Side-chain substitutions in a nanobody directed at a Rhodanobacteraceae integrase

The starting design is a 119-residue nanobody that sits against strands and neighbouring loops of an integrase from Rhodanobacteraceae, using CDR3, CDR1 and part of its framework. All structures and binding outcomes described here are computed, not measured.

Target sequence: MTLRKPHSGKYLRPASEIALQSEQRLHKSLVRIGNDAAHYLRCFRTAHGRQLALNRVNAGIYVWTEAVWEHAPNRFQTMRKKRYTEHQPRIATLEANAARLYKGNPADYWCFPTLGDLDAFTDWYKAL

Starting design: QVKLQESGGGLVQPGESLTLSCAVSVRISSIDLLGWYRQAPGKQREMVASIDSDGSTKYLDSVKGRFTVSRDNTKNTVKLQMNSLKPEDTAIYYCNAFRDYPGGPGDYWGQGTQVTVSS

Computed backbone of the complex, before any changes:
């Protein structure tokens, strides 16, 4: 599907190199869920059913998770960009692809500086 | 689009202070998280300080007590007061704004300003 801004737009940005590398790491560690054709997201779940969604089109390692910030180790506290309350809107693609991260549930949005930070976070997150 | 312009970098001696300033092109009351990152040669970019819409701040452990982030909604600026500077603080400092709306979550970056603390 080709995506365009209706009146003044450009094509959506392609997946960044770091996002593709992040996707490969997550695929080895977690169970892929959601629609393979989704442009913006690659979604995963842990063995325990917790969901995680990778933003494919930002330059950087950006991830939605279930709300876990109160339990997250201190090293990750500076990496959280936003906490969503269950009432706050968020990208609609999450509804079909990672419903536990969509409106109706609280969620966290993270930016990891390195692939190593992503790996360490994922190891912690999947043990929950 | 959010445009960010840093100023205030320079060359200083250890123990001296600098104030970095960042002009933001939109009302900063609409920004979810404002902050400062830095990148030294050969290292990854790291968050130094952030301030959210409620005024809550976070700091990198190595700068706590020395650096203070603040914002001025009237002037649409965010500042980083850097005291007791050390050679280890030498880096390019970037202003960053994170905003979820109107088009979904996004980060916006300034061009950076060099801070050099002589050894």
């Amino acid at each position: 599907m080709t995506l365009r801004k209706p009146h003044s737009g450009k094509y959506l940005r392609p997946a960044s190199e770091i996002a593709l590398q992040s996707e490969q790491r997550l695929h080895k560690s977690l169970v892929r869920i959601g629609n393979d054709a989704a442009h913006y997201l690659r979604c995963f779940r842990t063995a325990h059913g917790r969901q995680l969604a990778l933003n494919r089109v930002n330059a950087g390692i950006y991830v939605w998770t279930e709300a876990v910030w109160e339990h997250a180790p201190n090293r990750f506290q500076t990496m959280r960009k936003k906490r969503y309350t269950e009432h706050q809107p968020r990208i609609a693609t999450l509804e079909a692809n990672a419903a536990r991260l969509y409106k109706g549930n609280p969620a966290d949005y993270w930016c990891f500086p390195t692939l190593g930070d992503l790996d360490a976070f994922t190891d912690w997150y999947k043990a929950l | 689009q959010v445009k960010l312009q840093e100023s205030g970098g320079g060359l200083v001696q250890p123990g001296e202070s600098l104030t970095l300033s960042c002009a933001v092109s939109v009302r900063i009351s609409s920004i979810d998280l404002l902050g400062w990152y830095r990148q030294a040669p050969g290292k990854q970019r790291e968050m130094v300080a952030s301030i959210d819409s409620d005024g809550s701040t976070k700091y990198l452990d190595s700068v706590k007590g020395r650096f203070t982030v603040s914002r001025d909604n009237t002037k649409n600026t965010v500042k980083l007061q850097m005291n007791s500077l050390k050679p280890e603080d030498t880096a390019i400092y970037y202003c960053n704004a994170f905003r979820d709306y109107p088009g979904g979550p996004g980060d916006y970056w300034g061009q950076g300003t060099q801070v050099t603390v002589s050894s």

Numbering is sequential along each chain and follows no antibody scheme. Target K81 lies at the centre of the site: binder L33 and F98 rest against it, Y37 and N96 hydrogen-bond to it, and D107 pairs with its charge. The adjacent target K82 forms salt bridges with binder D32 and D100. Further out, binder Y101 meets target P89, and binder P105 lies against target W64 and Y109. Each variant is built on the best design so far, the incumbent, and compared with it.

Relative to the starting design, N96Q+D100S makes the nanobody a poorer predicted binder. Glutamine lengthens the amide that bonds to target K81, while serine removes the charge that pairs with target K82. The variant cannot be placed reliably, and neither substitution can be blamed alone.

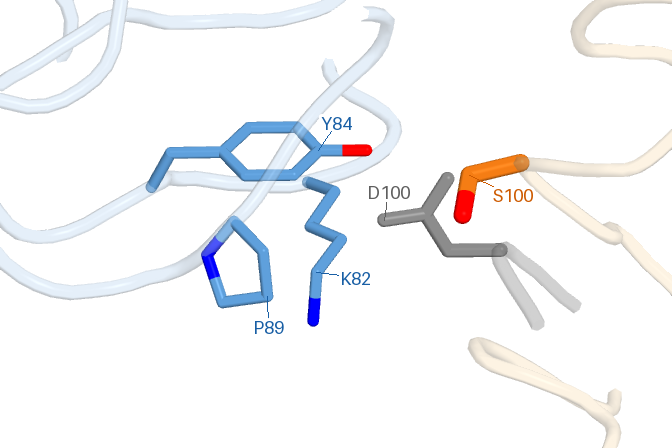
Binder D100S near target K82, Y84 and P89, with the old side chain gray, the new one orange and target residues blue. In every panel, a dashed line is a polar contact in that particular model; the text goes by what most predictions agree on, which may be fewer bonds.

N96E likely disfavors complex formation. An acid beside target K81 looks attractive, yet no dependable binding geometry emerges. That lysine already pairs with binder D107, so a short, neutral amide may suit the remaining space better than a longer, charged side chain.

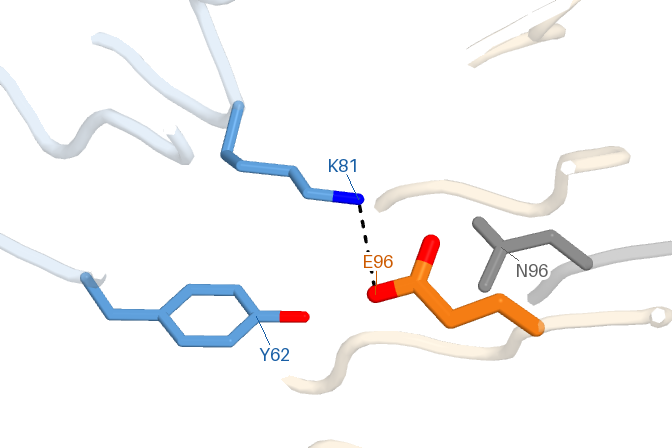
Binder N96E with target Y62 and K81.

Against the incumbent, the D32Y+P105Y variant loses on predicted affinity. Bulky rings replace both an acidic partner of target K82 and the compact proline beside target W64 and Y109. Lost charge or crowding could be responsible, but the modelled complex is too uncertain to say.

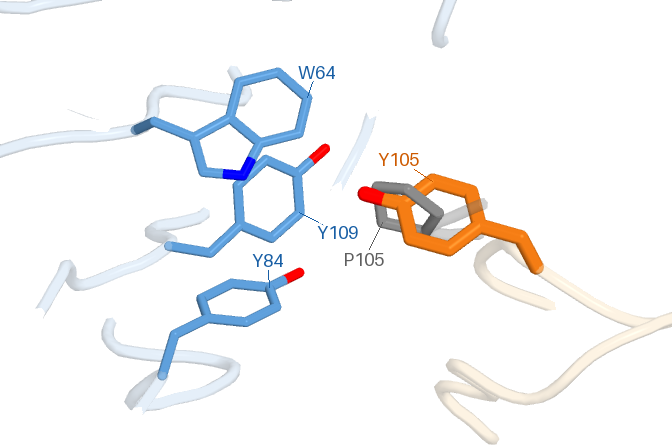
Binder P105Y, overlaid on the earlier pose, with target W64, Y84 and Y109.

D100E is predicted to make the nanobody a weaker binder. The aspartate bridges to target K82 while lying against and hydrogen-bonding to target Y84. Glutamate keeps the charge but adds a methylene, and the docking becomes uncertain, which suggests that reach matters here.

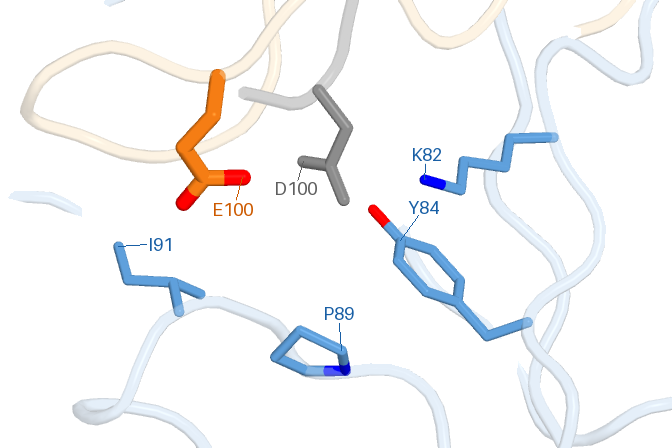
Binder D100E with target K82, Y84, P89 and I91.

D32S likely works against complex formation. Serine can hydrogen-bond, but cannot reproduce the aspartate's salt bridge to target K82. Its own contacts are unresolved, so the importance of that charge pair remains an inference.

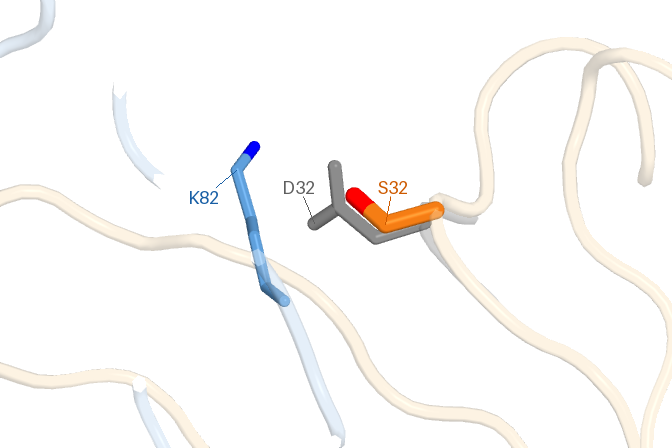
Binder D32S with target K82.

The L33M+Y101L+P105A variant trails the incumbent on computed affinity. It alters the packing against target K81, P89 and the aromatic pair W64 and Y109 all at once. Methionine is more flexible than leucine and alanine frees the backbone, but without a trustworthy structure the effects cannot be separated.

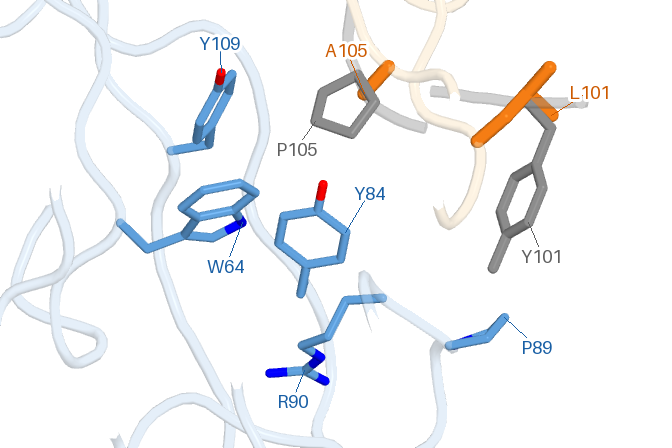
Binder P105A and Y101L, overlaid on the earlier pose, with target W64, P89 and Y109.

Y101F+P105L yields a poorer predicted binder. Phenylalanine retains the ring that meets target P89 and drops only the hydroxyl, whereas leucine puts a larger, branched group in place of the proline beside target W64 and Y109. The latter is the greater chemical change, though neither is isolated and the binding mode is unclear.

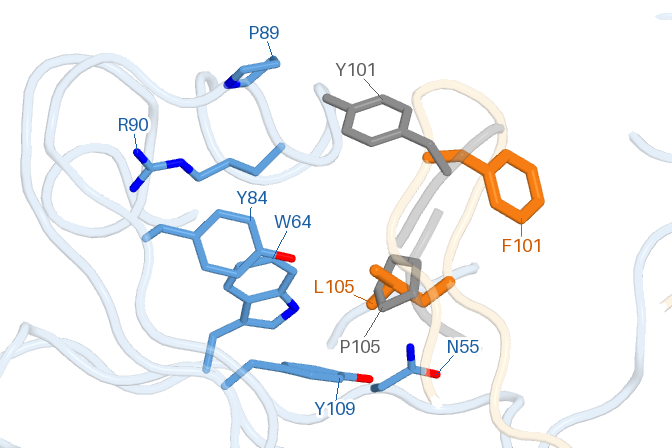
Binder P105L and Y101F with target W64, P89 and Y109.

D100I is expected to disfavor association. Isoleucine can supply neither the salt bridge to target K82 nor the side-chain hydrogen bond to target Y84, and the nanobody finds no well-defined placement. With the serine and glutamate results, this points to a preference for a short carboxylate.

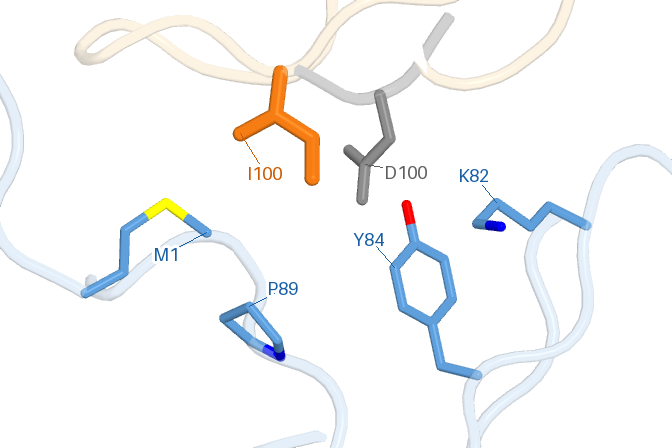
Binder D100I with target K82, Y84 and P89.

Against the incumbent, still the starting design, Y59S+Y101L wins on predicted affinity. Binder Y59 only grazes target T78 and Y101 rests on target P89, while neither replacement keeps a steady contact, so the contacts do not explain the gain. Y101L also appears in an earlier losing combination, showing how little a group's result says about each member. Both substitutions are carried forward.

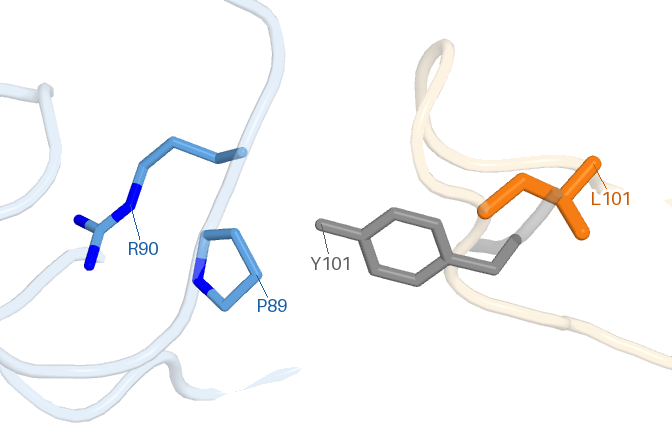
Binder Y101L with target P89 and R90.

Adding G104R makes the nanobody a better predicted binder. The glycine brushes target I91, and the arginine has no persistent partner. Elsewhere, binder P102 settles against target P89, while binder D100 loses its packing and salt bridge with target K82. The benefit may therefore come from a rearranged CDR3, and R104 is retained.

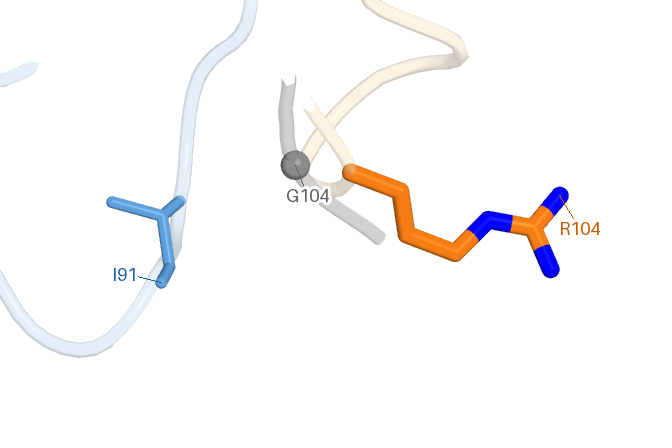
Binder G104R with target I91.

I31F likely disfavors complex formation, and strongly so. The isoleucine has no stable contact with the target, so no lost interaction accounts for the poorly defined complex. One possibility is that the larger ring disturbs CDR1, whose next residues engage target K82 and K81.

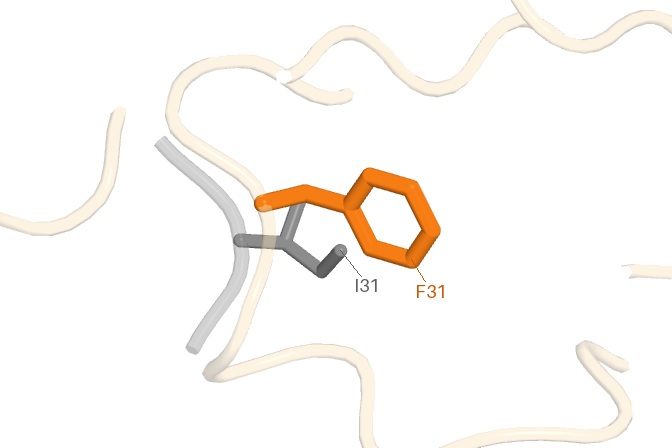
Binder I31F, with no target residue near enough to be drawn.

The P105W variant loses heavily to the incumbent on modelled affinity. Proline fits against target W64 and Y109, and although tryptophan could in principle stack with these rings, no credible arrangement results. The indole may be too large, consistent with the losing combinations that place tyrosine or leucine here.

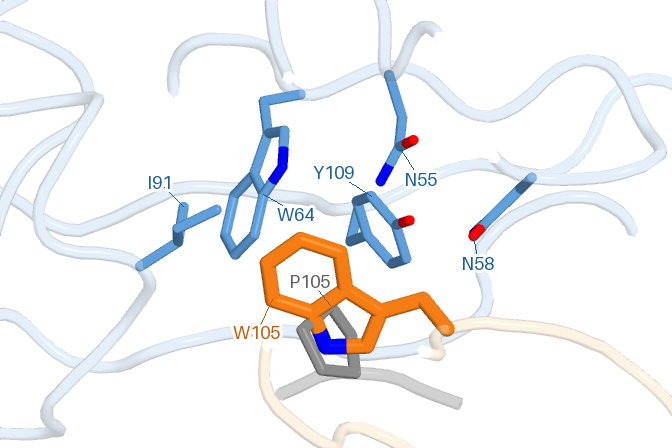
Binder P105W with target N55, N58, W64 and Y109.

S59D leaves the nanobody a roughly equivalent binder in the prediction. In the incumbent the serine at most skims target T78, and aspartate makes no lasting contact. The added charge seems to have nothing to act on, and serine stays.

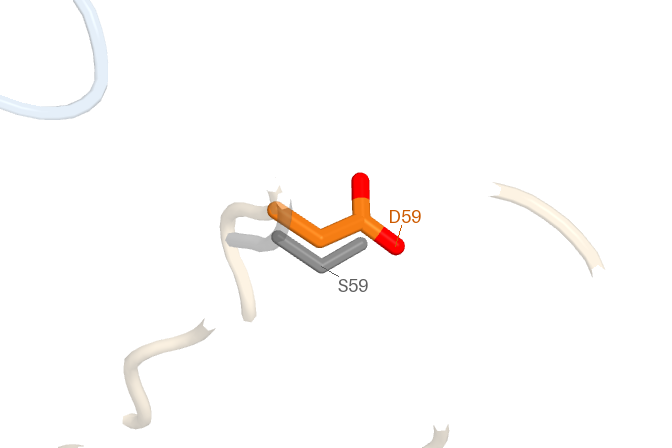
Binder S59D, with no target residue within drawing range.

G103Q is predicted to disfavor complex formation sharply. The glycine makes only glancing contact with target R90 and I91, and with glutamine the nanobody's position becomes indeterminate. The loop may need a backbone conformation that glycine permits, or may pass too near the target to admit a side chain.

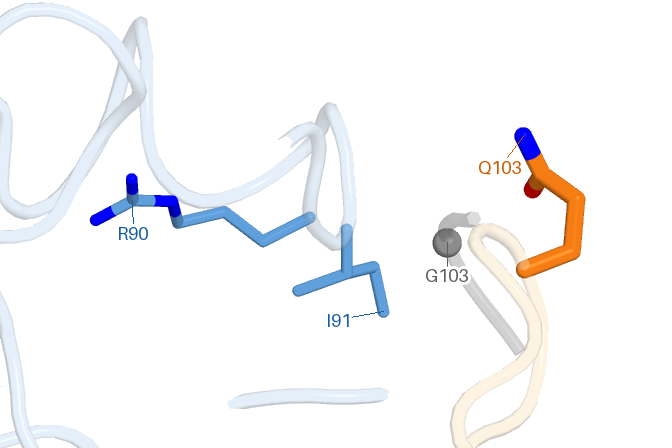
Binder G103Q with target R90 and I91.

The P102Y variant beats the incumbent on computed affinity. Tyrosine touches target P89 more lightly than proline does, but neighbouring binder G103 gains a backbone-to-backbone hydrogen bond with target I91. Releasing the proline's constraint plausibly lets the main chain align with this target loop. Y102 joins the incumbent.

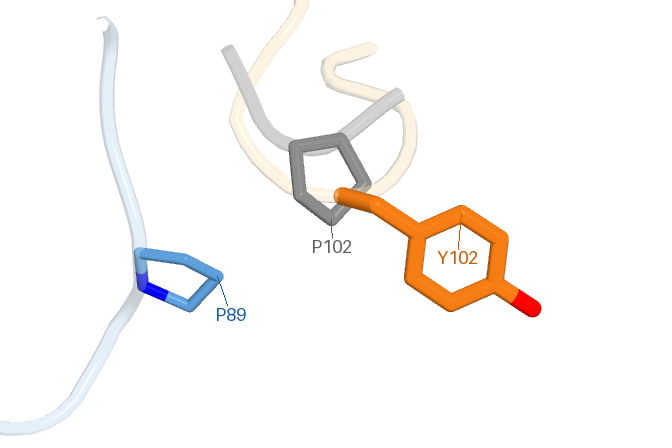
Binder P102Y with target P89.

Relative to that incumbent, I31L+L33Q+P105N gives a better predicted binder, and all three substitutions are kept. Like leucine, Q33 lies along target K81, but its amide adds hydrogen bonds to that lysine and to the backbone of target R80. N105 exchanges the proline's aromatic packing for a backbone hydrogen bond to target N58, while L31 has no regular target partner.

The whole pose also shifts. Binder D61 and the backbone of S59 now bond to target N74, and binder K58 comes near the like-charged target R80. Binder F98 leaves target K82, D107 no longer rests on target Y62, and G103 loses its bond to target I91. Q33 offers an appealing explanation for the gain, but no variant isolates it.

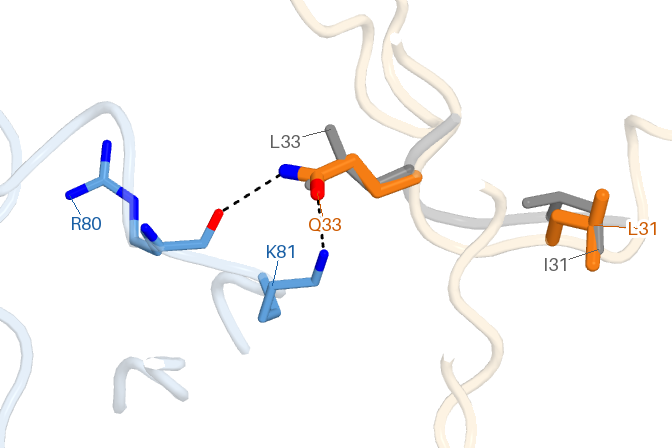
Binder L33Q and I31L with target R80 and K81.

D32T+S59F+F98R likely disfavors complex formation by a wide margin. Threonine removes a salt bridge to target K82, and phenylalanine adds bulk where the binder backbone bonds to target N74. Arginine replaces the ring lying against target K81 and Y109, bringing positive charge to an already basic patch. Any of these could contribute, and no reliable structure distinguishes them.

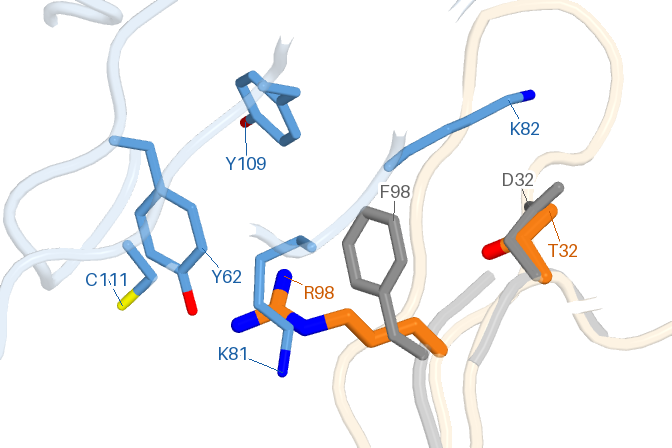
Binder F98R and D32T, overlaid on the earlier pose, with target K81, K82 and Y109.

The best design overall thus carries I31L+L33Q+Y59S+Y101L+P102Y+G104R+P105N. It is predicted to bind far better than the starting design, and its interface is modelled with confidence.

Final design: QVKLQESGGGLVQPGESLTLSCAVSVRISSLDQLGWYRQAPGKQREMVASIDSDGSTKSLDSVKGRFTVSRDNTKNTVKLQMNSLKPEDTAIYYCNAFRDLYGRNGDYWGQGTQVTVSS

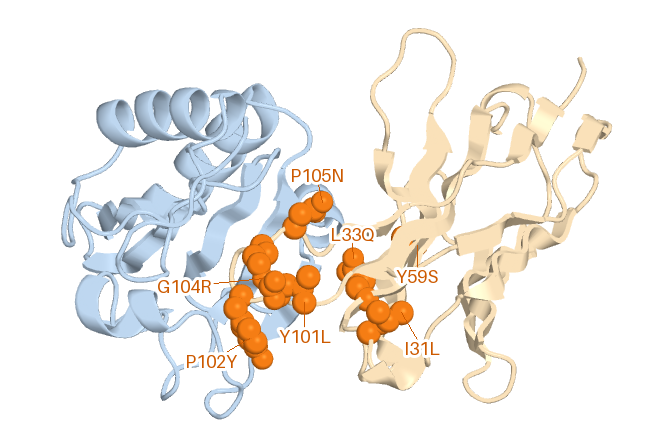
The final complex, with the target pale blue, the binder pale orange and side chains that differ from the start as orange spheres.

The predictions favor a binder organised around target K81 and K82. A lysine offers both a hydrocarbon stem and a charged tip, and at K81 the final design serves both: binder F98 and Q33 provide packing, Q33, Y37 and N96 provide hydrogen bonds, and D107 provides the countercharge. Target K82 is best met by aspartates at binder positions 32 and 100. Both form salt bridges in the final model, although the D100 bridge lapses in one improved intermediate, so that residue's fit against target Y84 may matter as well.

Along CDR3, the predictions favor backbone hydrogen bonding with compact residues at positions 103 and 105. In the final model, the G103 backbone bonds to target N55 and N58, the N105 backbone bonds to N58, and Y102 lies across target P89, R90 and I91. At the margins, binder S59 and D61 engage target N74, and binder M47 rests on target T78. The changes to avoid are lengthening the side chains at binder positions 96 and 100, removing the acids facing K82, replacing G103 with a long side chain, and placing large rings at 31 or 105. A positive charge at 98 is also suspect, though it is tested only in combination.